# Designing a minibinder for a putative Se/S carrier protein-like domain

The target was a putative Se/S carrier protein-like domain-containing protein from Oscillospiraceae.

Target sequence: MGKPLLTVSSITRAMRARDLLRRHGIEAYVERVPHIPGVGCGYGVFVPSRAEEALSLLRGAGFAFPGGKDGTR

Starting binder: SLYNGSIEYDPEPGVRVRVRSKEGQEIAKEILKRLKEKYNATVTQDGVTFILKAKSKEAEKSYDEFVESLIENGVFKLNQ

All structures and outcomes described here are predictions from a structural model, plausible but not verified by experiment.

## Helix 2 and the C-terminal loop

The first change was Glu68→Trp, in the binder's helix 2, where the glutamate packed on target Ile11 and hydrogen-bonded to target Tyr43. The design was predicted to bind far worse than the starting binder and could not be placed reliably on the target. Tryptophan may have been too bulky, and it could not accept the tyrosine's hydrogen bond as a carboxylate does.

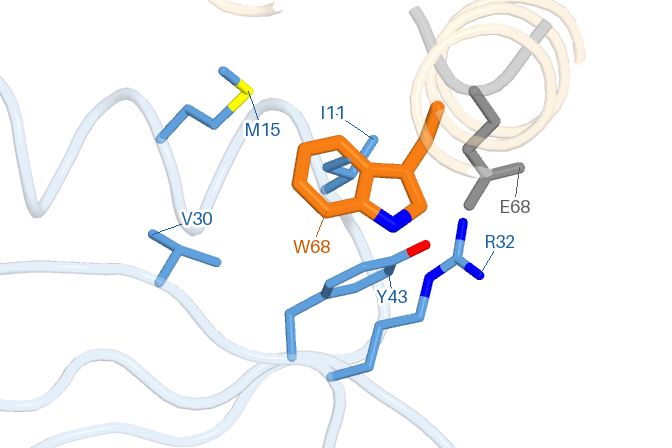
Glu68→Trp overlaid on the earlier pose near target Ile11 and Tyr43, with the old side chain gray, the new one orange and target residues blue. Only one of the repeated predictions is pictured each time, with dashes for its possible hydrogen bonds; a bond that most other predictions lack is treated as absent in the text.

Pro11→Ile/Val67→Glu/Glu68→Lys/Leu78→Val was also made from the starting binder. Pro11 had no stable contact, Val67 lay against target Ile11 and Thr12, and Leu78, in the C-terminal loop, met target Ile11, Val30 and Glu31 while its backbone bonded to Arg18. This was a far poorer predicted binder, with no dependable pose. Three of the changes altered residues around target Ile11, plausibly spoiling its nonpolar cover.

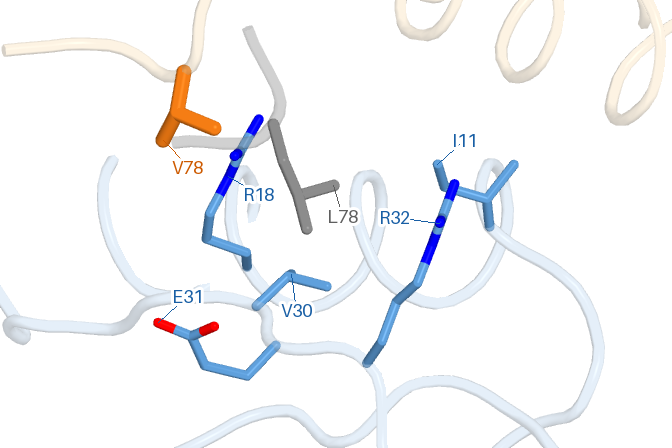
Leu78→Val superimposed on the earlier pose beside target Ile11, Arg18, Val30 and Glu31.

## Strand 1 and the surrounding scaffold

Tyr9→Phe removed the hydroxyl from a strand 1 residue that only grazed target Thr12. The design was predicted to bind better and became the best design so far. Phe9 packed on target Thr12, Met15 and Arg16, the backbone of binder Gly14 bonded to Arg16, and binder Leu78 reached Met15. Without a hydroxyl that needed water or a polar partner, the ring probably settled more easily against the target helix.

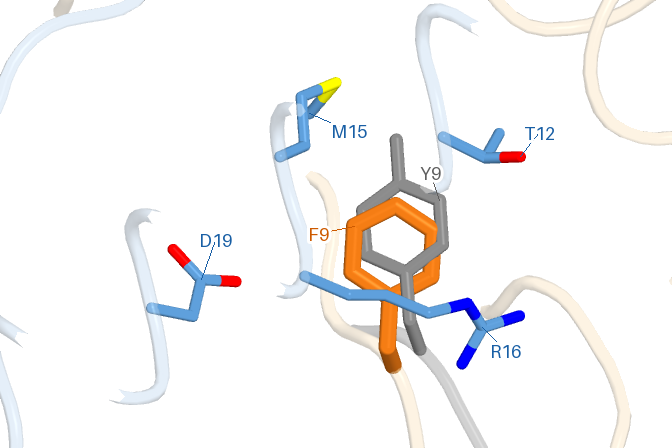
Tyr9→Phe beside target Thr12, Met15, Arg16 and Asp19.

Lys36→Arg, added to the Phe9 design, altered a helix 1 residue with no lasting target contact. Predicted binding was about the same, and the change was not kept. The arginine also stayed clear of the target. Binder Leu78 gained contact with target Glu31, while the Gly14 bond and the packing of Phe76 and Leu78 on target Met15 disappeared, suggesting that these contacts mattered little.

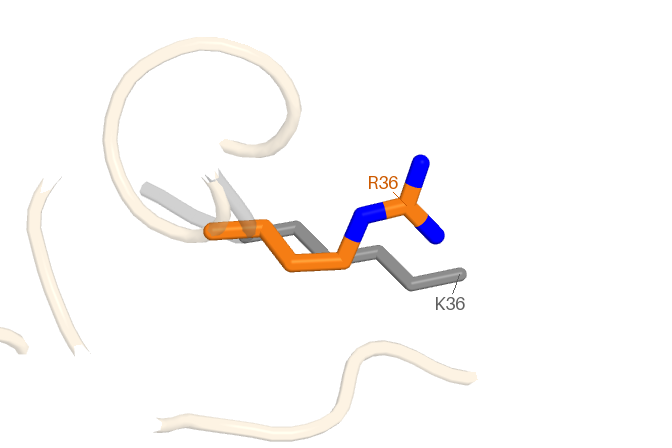
Lys36→Arg, with no target residue near enough to be drawn.

In Pro13→Gly/Thr42→Ile/Ser56→Pro/Tyr63→Asp, the only old residue near the target was Tyr63 of helix 2, which brushed Thr12. The result was a better predicted binder, and it replaced the Phe9 design as the best design so far, with all five changes carried forward. Asp63 packed on target Thr12, Gly13 lightly touched Arg16, and Ile42 and Pro56 made no stable contact. Binder Glu60 now packed on target Ser10 and formed a salt bridge with Arg13, and the Asp10 backbone took over from Gly14 in bonding to Arg16. Binder Phe76 and Leu78 left Met15. A smaller, acidic residue at 63 may have suited this arginine-rich helix, but no single change could be credited.

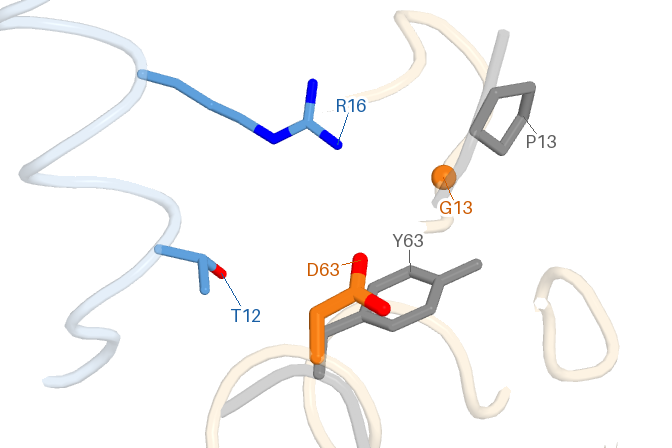
Tyr63→Asp and Pro13→Gly near target Thr12 and Arg16.

Asp10→Glu/Pro11→Tyr/Gly13→Asp/Val67→Trp changed three binder residues that bonded to or skimmed target Arg16, along with the valine resting on Ile11, Thr12 and Met15. Binding was predicted to be far worse than for the best design so far. Positions 10, 11 and 13 lost touch with the target, and Trp67 kept Ile11 and Met15 but not Thr12. Binder Phe76 regained Met15, but Phe9 left Thr12 and Met15, and Glu68 stopped packing on Ile11. The large indole may have wedged its neighbours away.

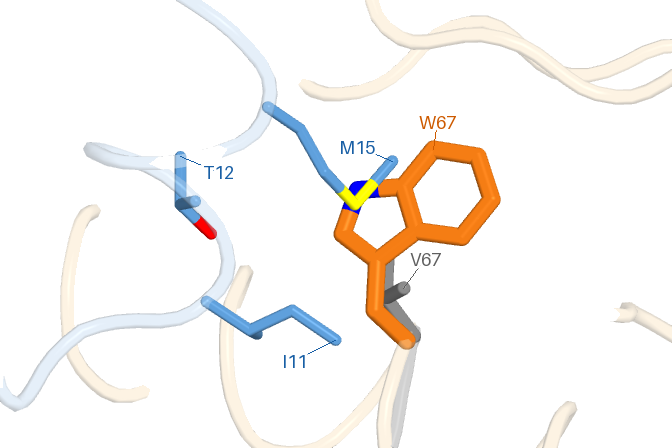
Val67→Trp against target Ile11, Thr12 and Met15.

## The target's Ser10–Arg13 stretch

Phe9→Gln/Glu60→Val/Asp63→Leu/Asp64→Arg replaced the strand 1 ring and three acids facing this stretch. Among them, Asp64 hydrogen-bonded to target Ser10 and Thr12 and to the backbone of Ile11 and Thr12. The design was a far poorer predicted binder, and its position on the target was uncertain. Exposed backbone NH groups at the start of a helix favor a carboxylate, so an arginine there, close to target Arg13, was a likely contributor.

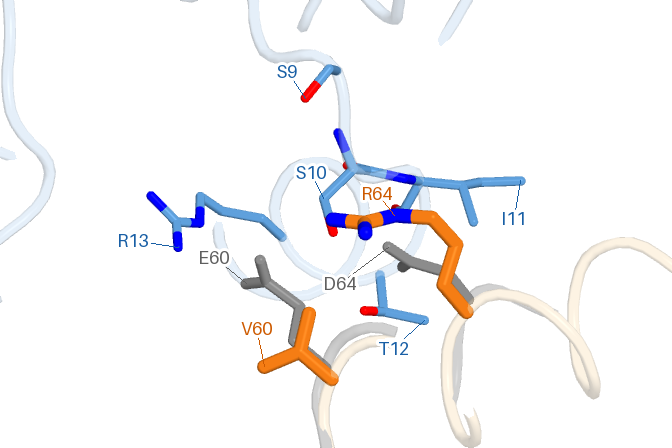
Asp64→Arg and Glu60→Val overlaid on the earlier pose along target Ser10 to Arg13.

Phe9→Trp/Glu60→Gln/Asp64→Glu/Asn79→Arg revisited three of those sites and added Asn79, which packed on target Tyr29 and Val30 and hydrogen-bonded to Glu31 and the Val30 backbone. It was predicted to bind far worse, and no trustworthy pose emerged. Keeping an acid at 64 was not enough in this combination, perhaps because glutamate was too long, although the other changes could equally have been responsible.

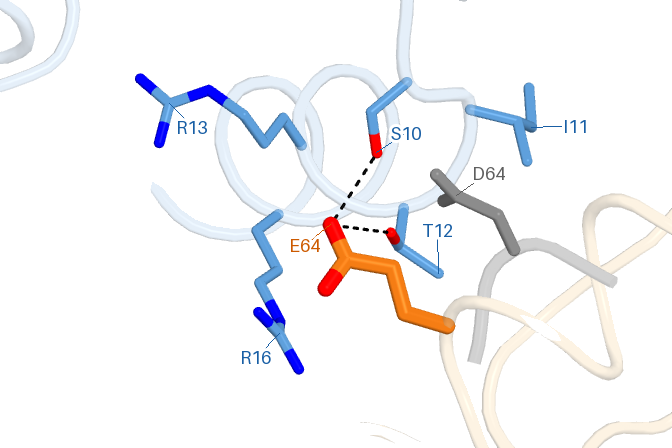
Asp64→Glu near target Ser10, Ile11, Thr12 and Arg13.

Glu60→Val alone replaced the residue that lay on target Ser10 and paired with Arg13. This made a poorer predicted binder. Valine packed on Arg13 but lost the salt bridge and the Ser10 contact, and binder Asp64 lost its bond to the Ile11 backbone. The glutamate seemed to supply both charge pairing and support for the neighbouring hydrogen bonds.

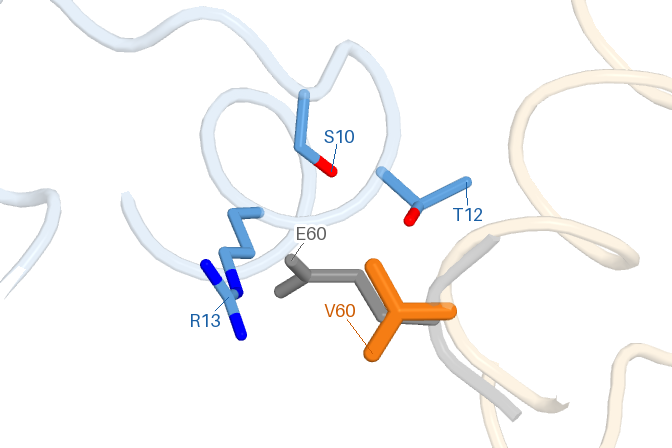
Glu60→Val beside target Ser10, Thr12 and Arg13.

Phe9→Pro/Asp10→His/Glu60→Gly/Asp63→Leu altered the ring on the target helix and the binder's partners for Arg16, Arg13 and Thr12. The design was predicted to bind far worse. Leu63 still packed on Thr12, but the other new residues made no stable contact, and Asp64 again lost the Ile11 backbone. Proline fits poorly within a strand and glycine loosens a helix, so local distortion may have compounded the missing side chains.

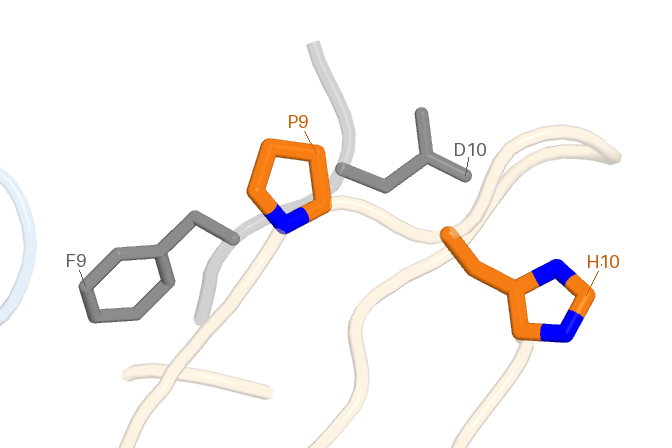
Phe9→Pro and Asp10→His, with the earlier binder overlaid on the new pose and no target residue close enough to show.

## Around target Ile11 and Val30

Leu78→Ile moved the branch point of the side chain lying on target Ile11, Val30 and Glu31. The design was predicted to bind about as well as the best design so far and was not retained. Ile78 kept Ile11 and Val30, traded Glu31 for Tyr43 and made a backbone bond to Arg18, while binder Ile7 left target Met15. This patch apparently accepted either aliphatic shape.

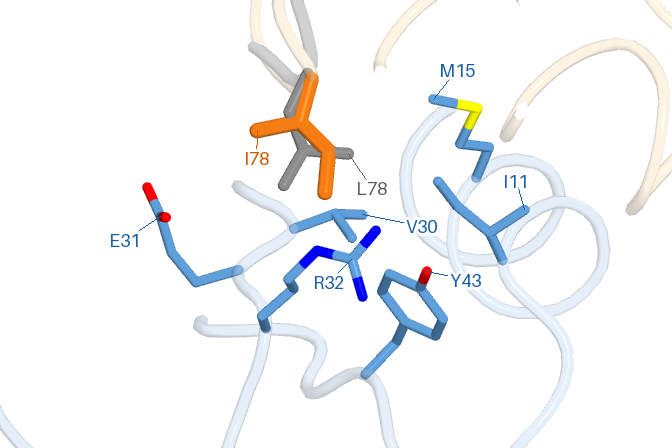
Leu78→Ile among target Ile11, Val30, Glu31 and Tyr43.

Asp64→His exchanged only the carboxylate that bonded to target Ser10, Ile11 and Thr12. A far poorer predicted binder resulted. Histidine still packed on Ser10 and Ile11 and bonded to the Ile11 backbone, but the hydrogen bonds to Ser10 and Thr12 were gone, as was binder Glu68's packing on Ile11. A bulkier, largely neutral ring probably could not cap the helix as the compact aspartate did.

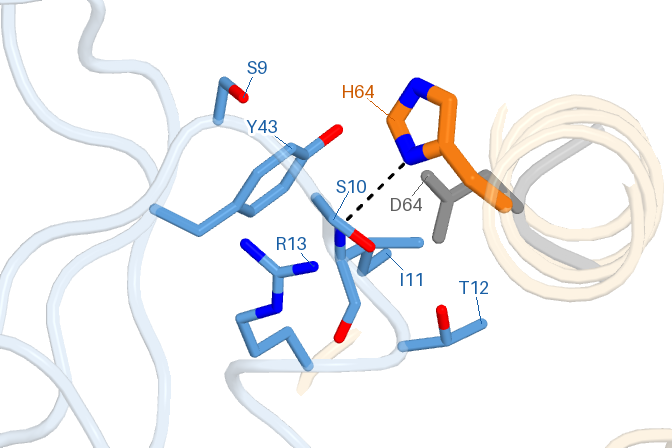
Asp64→His beside target Ser10, Ile11 and Thr12.

Phe9→Ser/Asp10→Asn/Pro11→Ala/Leu78→Asn changed the binder segment facing target Thr12, Met15 and Arg16, together with the leucine on Ile11 and Val30. Predicted binding was far worse. Ser9 reached only Arg16, the other new residues had no lasting contact, and binder Asn79 lost its bond to the Val30 backbone. Small polar groups likely left both nonpolar patches uncovered.

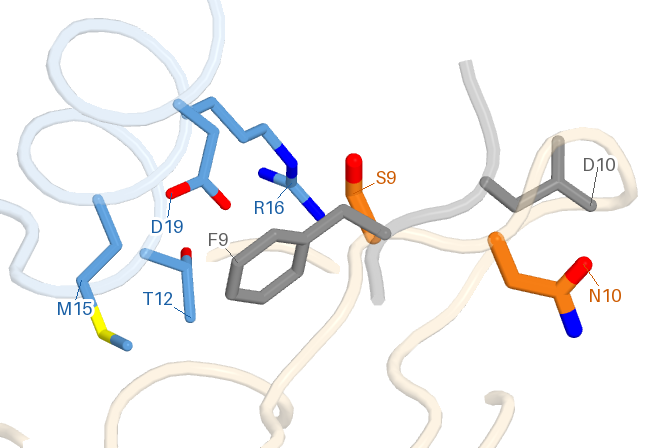
Phe9→Ser and Asp10→Asn near target Thr12, Met15 and Arg16.

Asp10→Asn/Glu60→Ser/Ile71→Met/Leu78→Asn neutralized the acids near target Arg16 and Arg13 and replaced two residues at Ile11, which Ile71 had only skimmed. This design was predicted to bind far worse and lacked a reliable pose. Losing the salt bridge and the leucine's packing together was a plausible cause, even with Phe9 intact.

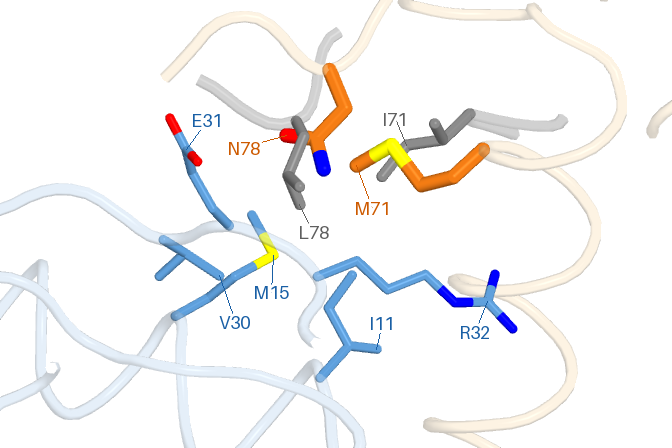
Leu78→Asn and Ile71→Met near target Ile11, Met15 and Val30.

## The helix face at target Met15 and Arg16

Phe9→Tyr/Gly13→Pro/Pro56→Ser/Ser69→Leu restored three starting residues and added a leucine to helix 2. Phe9 had packed on the target helix and Gly13 had grazed Arg16, while the other two had no stable contact. The design was a far poorer predicted binder than the best design so far. Tyr9 touched Thr12 and Arg16 but not Met15, and positions 13, 56 and 69 stayed off the target. Binder Asp10 lost Arg16 and Asp63 lost Thr12, suggesting that the reversions undid some of the earlier fit.

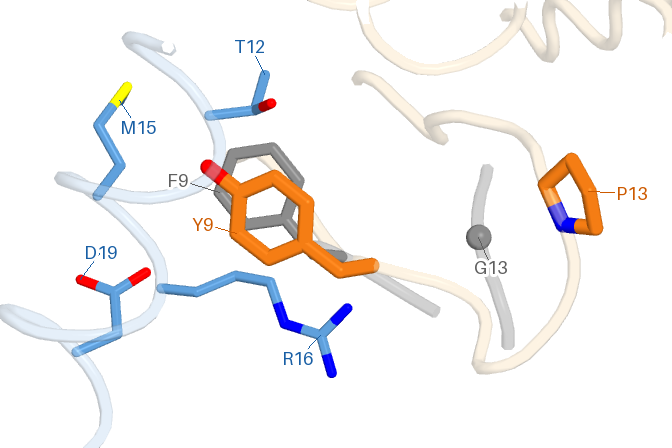
Phe9→Tyr and Gly13→Pro near target Thr12, Met15 and Arg16.

Ile7→Gln/Glu60→Tyr/Glu68→Phe/Leu78→His replaced the binder's partners for target Met15, Arg13, Tyr43 and Val30, respectively. It was predicted to bind far worse, with no convincing placement on the target. Trading acids for aromatic rings and aliphatic residues for polar ones probably mismatched several sites at once.

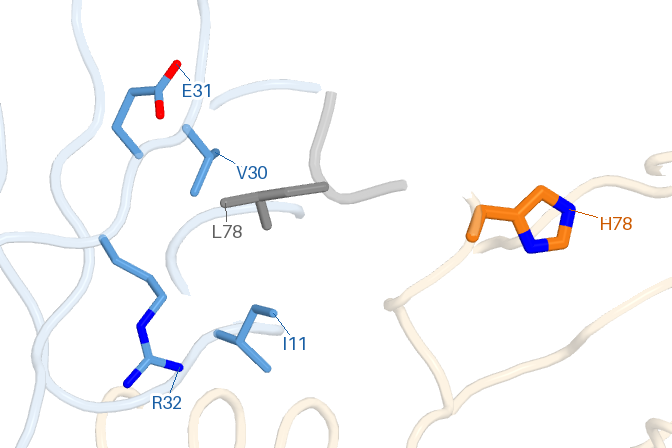
Leu78→His superimposed on the earlier pose beside target Ile11, Val30 and Glu31.

Phe9→Tyr on its own returned the hydroxyl to the ring lying on target Thr12, Met15 and Arg16. The design was predicted to bind worse. Tyrosine touched the same residues, though binder Asp63 no longer packed on Thr12. The ring's contacts did not explain the difference, which may have reflected the cost of accommodating the hydroxyl.

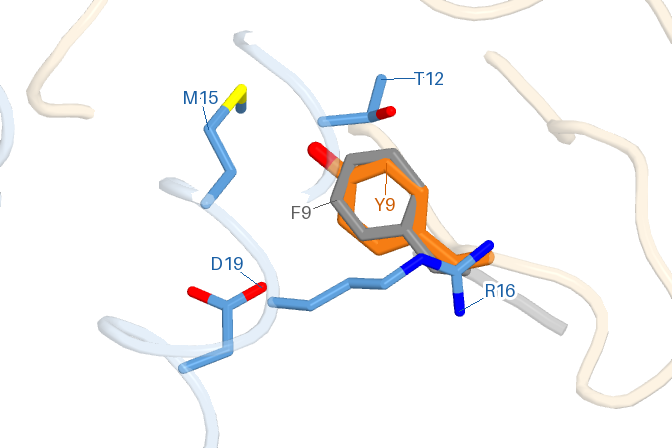
Phe9→Tyr beside target Thr12, Met15, Arg16 and Asp19.

## What the target wants from a binder

The best design overall carried Tyr9→Phe/Pro13→Gly/Thr42→Ile/Ser56→Pro/Tyr63→Asp. It was a far better predicted binder than the starting design, with a confidently modelled interface.

Final binder: SLYNGSIEFDPEGGVRVRVRSKEGQEIAKEILKRLKEKYNAIVTQDGVTFILKAKPKEAEKSDDEFVESLIENGVFKLNQ

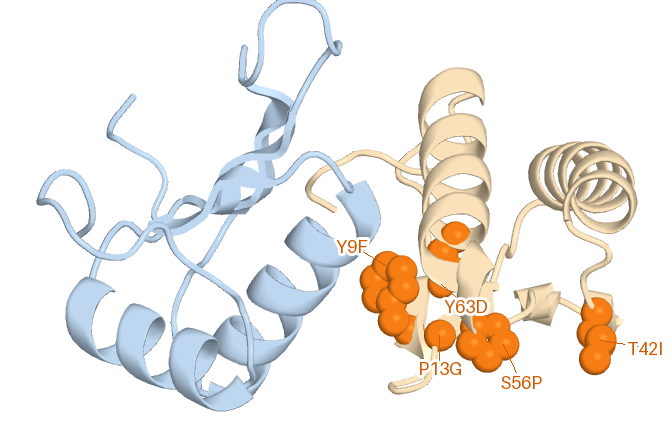
The final complex, with the target pale blue, the binder pale orange and side chains that differ from the start as orange spheres.

The predictions favored acids on binder helix 2: a short carboxylate at 64 to cap target Ser10–Thr12, a glutamate at 60 to pair with Arg13, and another at 68 to bond with Tyr43. They favored phenylalanine over tyrosine at binder position 9, against target Thr12, Met15 and Arg16, and either leucine or isoleucine at 78, against Ile11 and Val30.

Binder Ile7, Asp10, Asp63, Val67 and Asn79 completed the modelled interface, although none was changed alone. The clearest things to avoid were histidine at 64, tryptophan at 68 and an uncharged valine at 60. Combinations that put bulk or charge at 67, or polar side chains at 9 or 78, were also predicted to bind far worse, though the share of each change remained uncertain.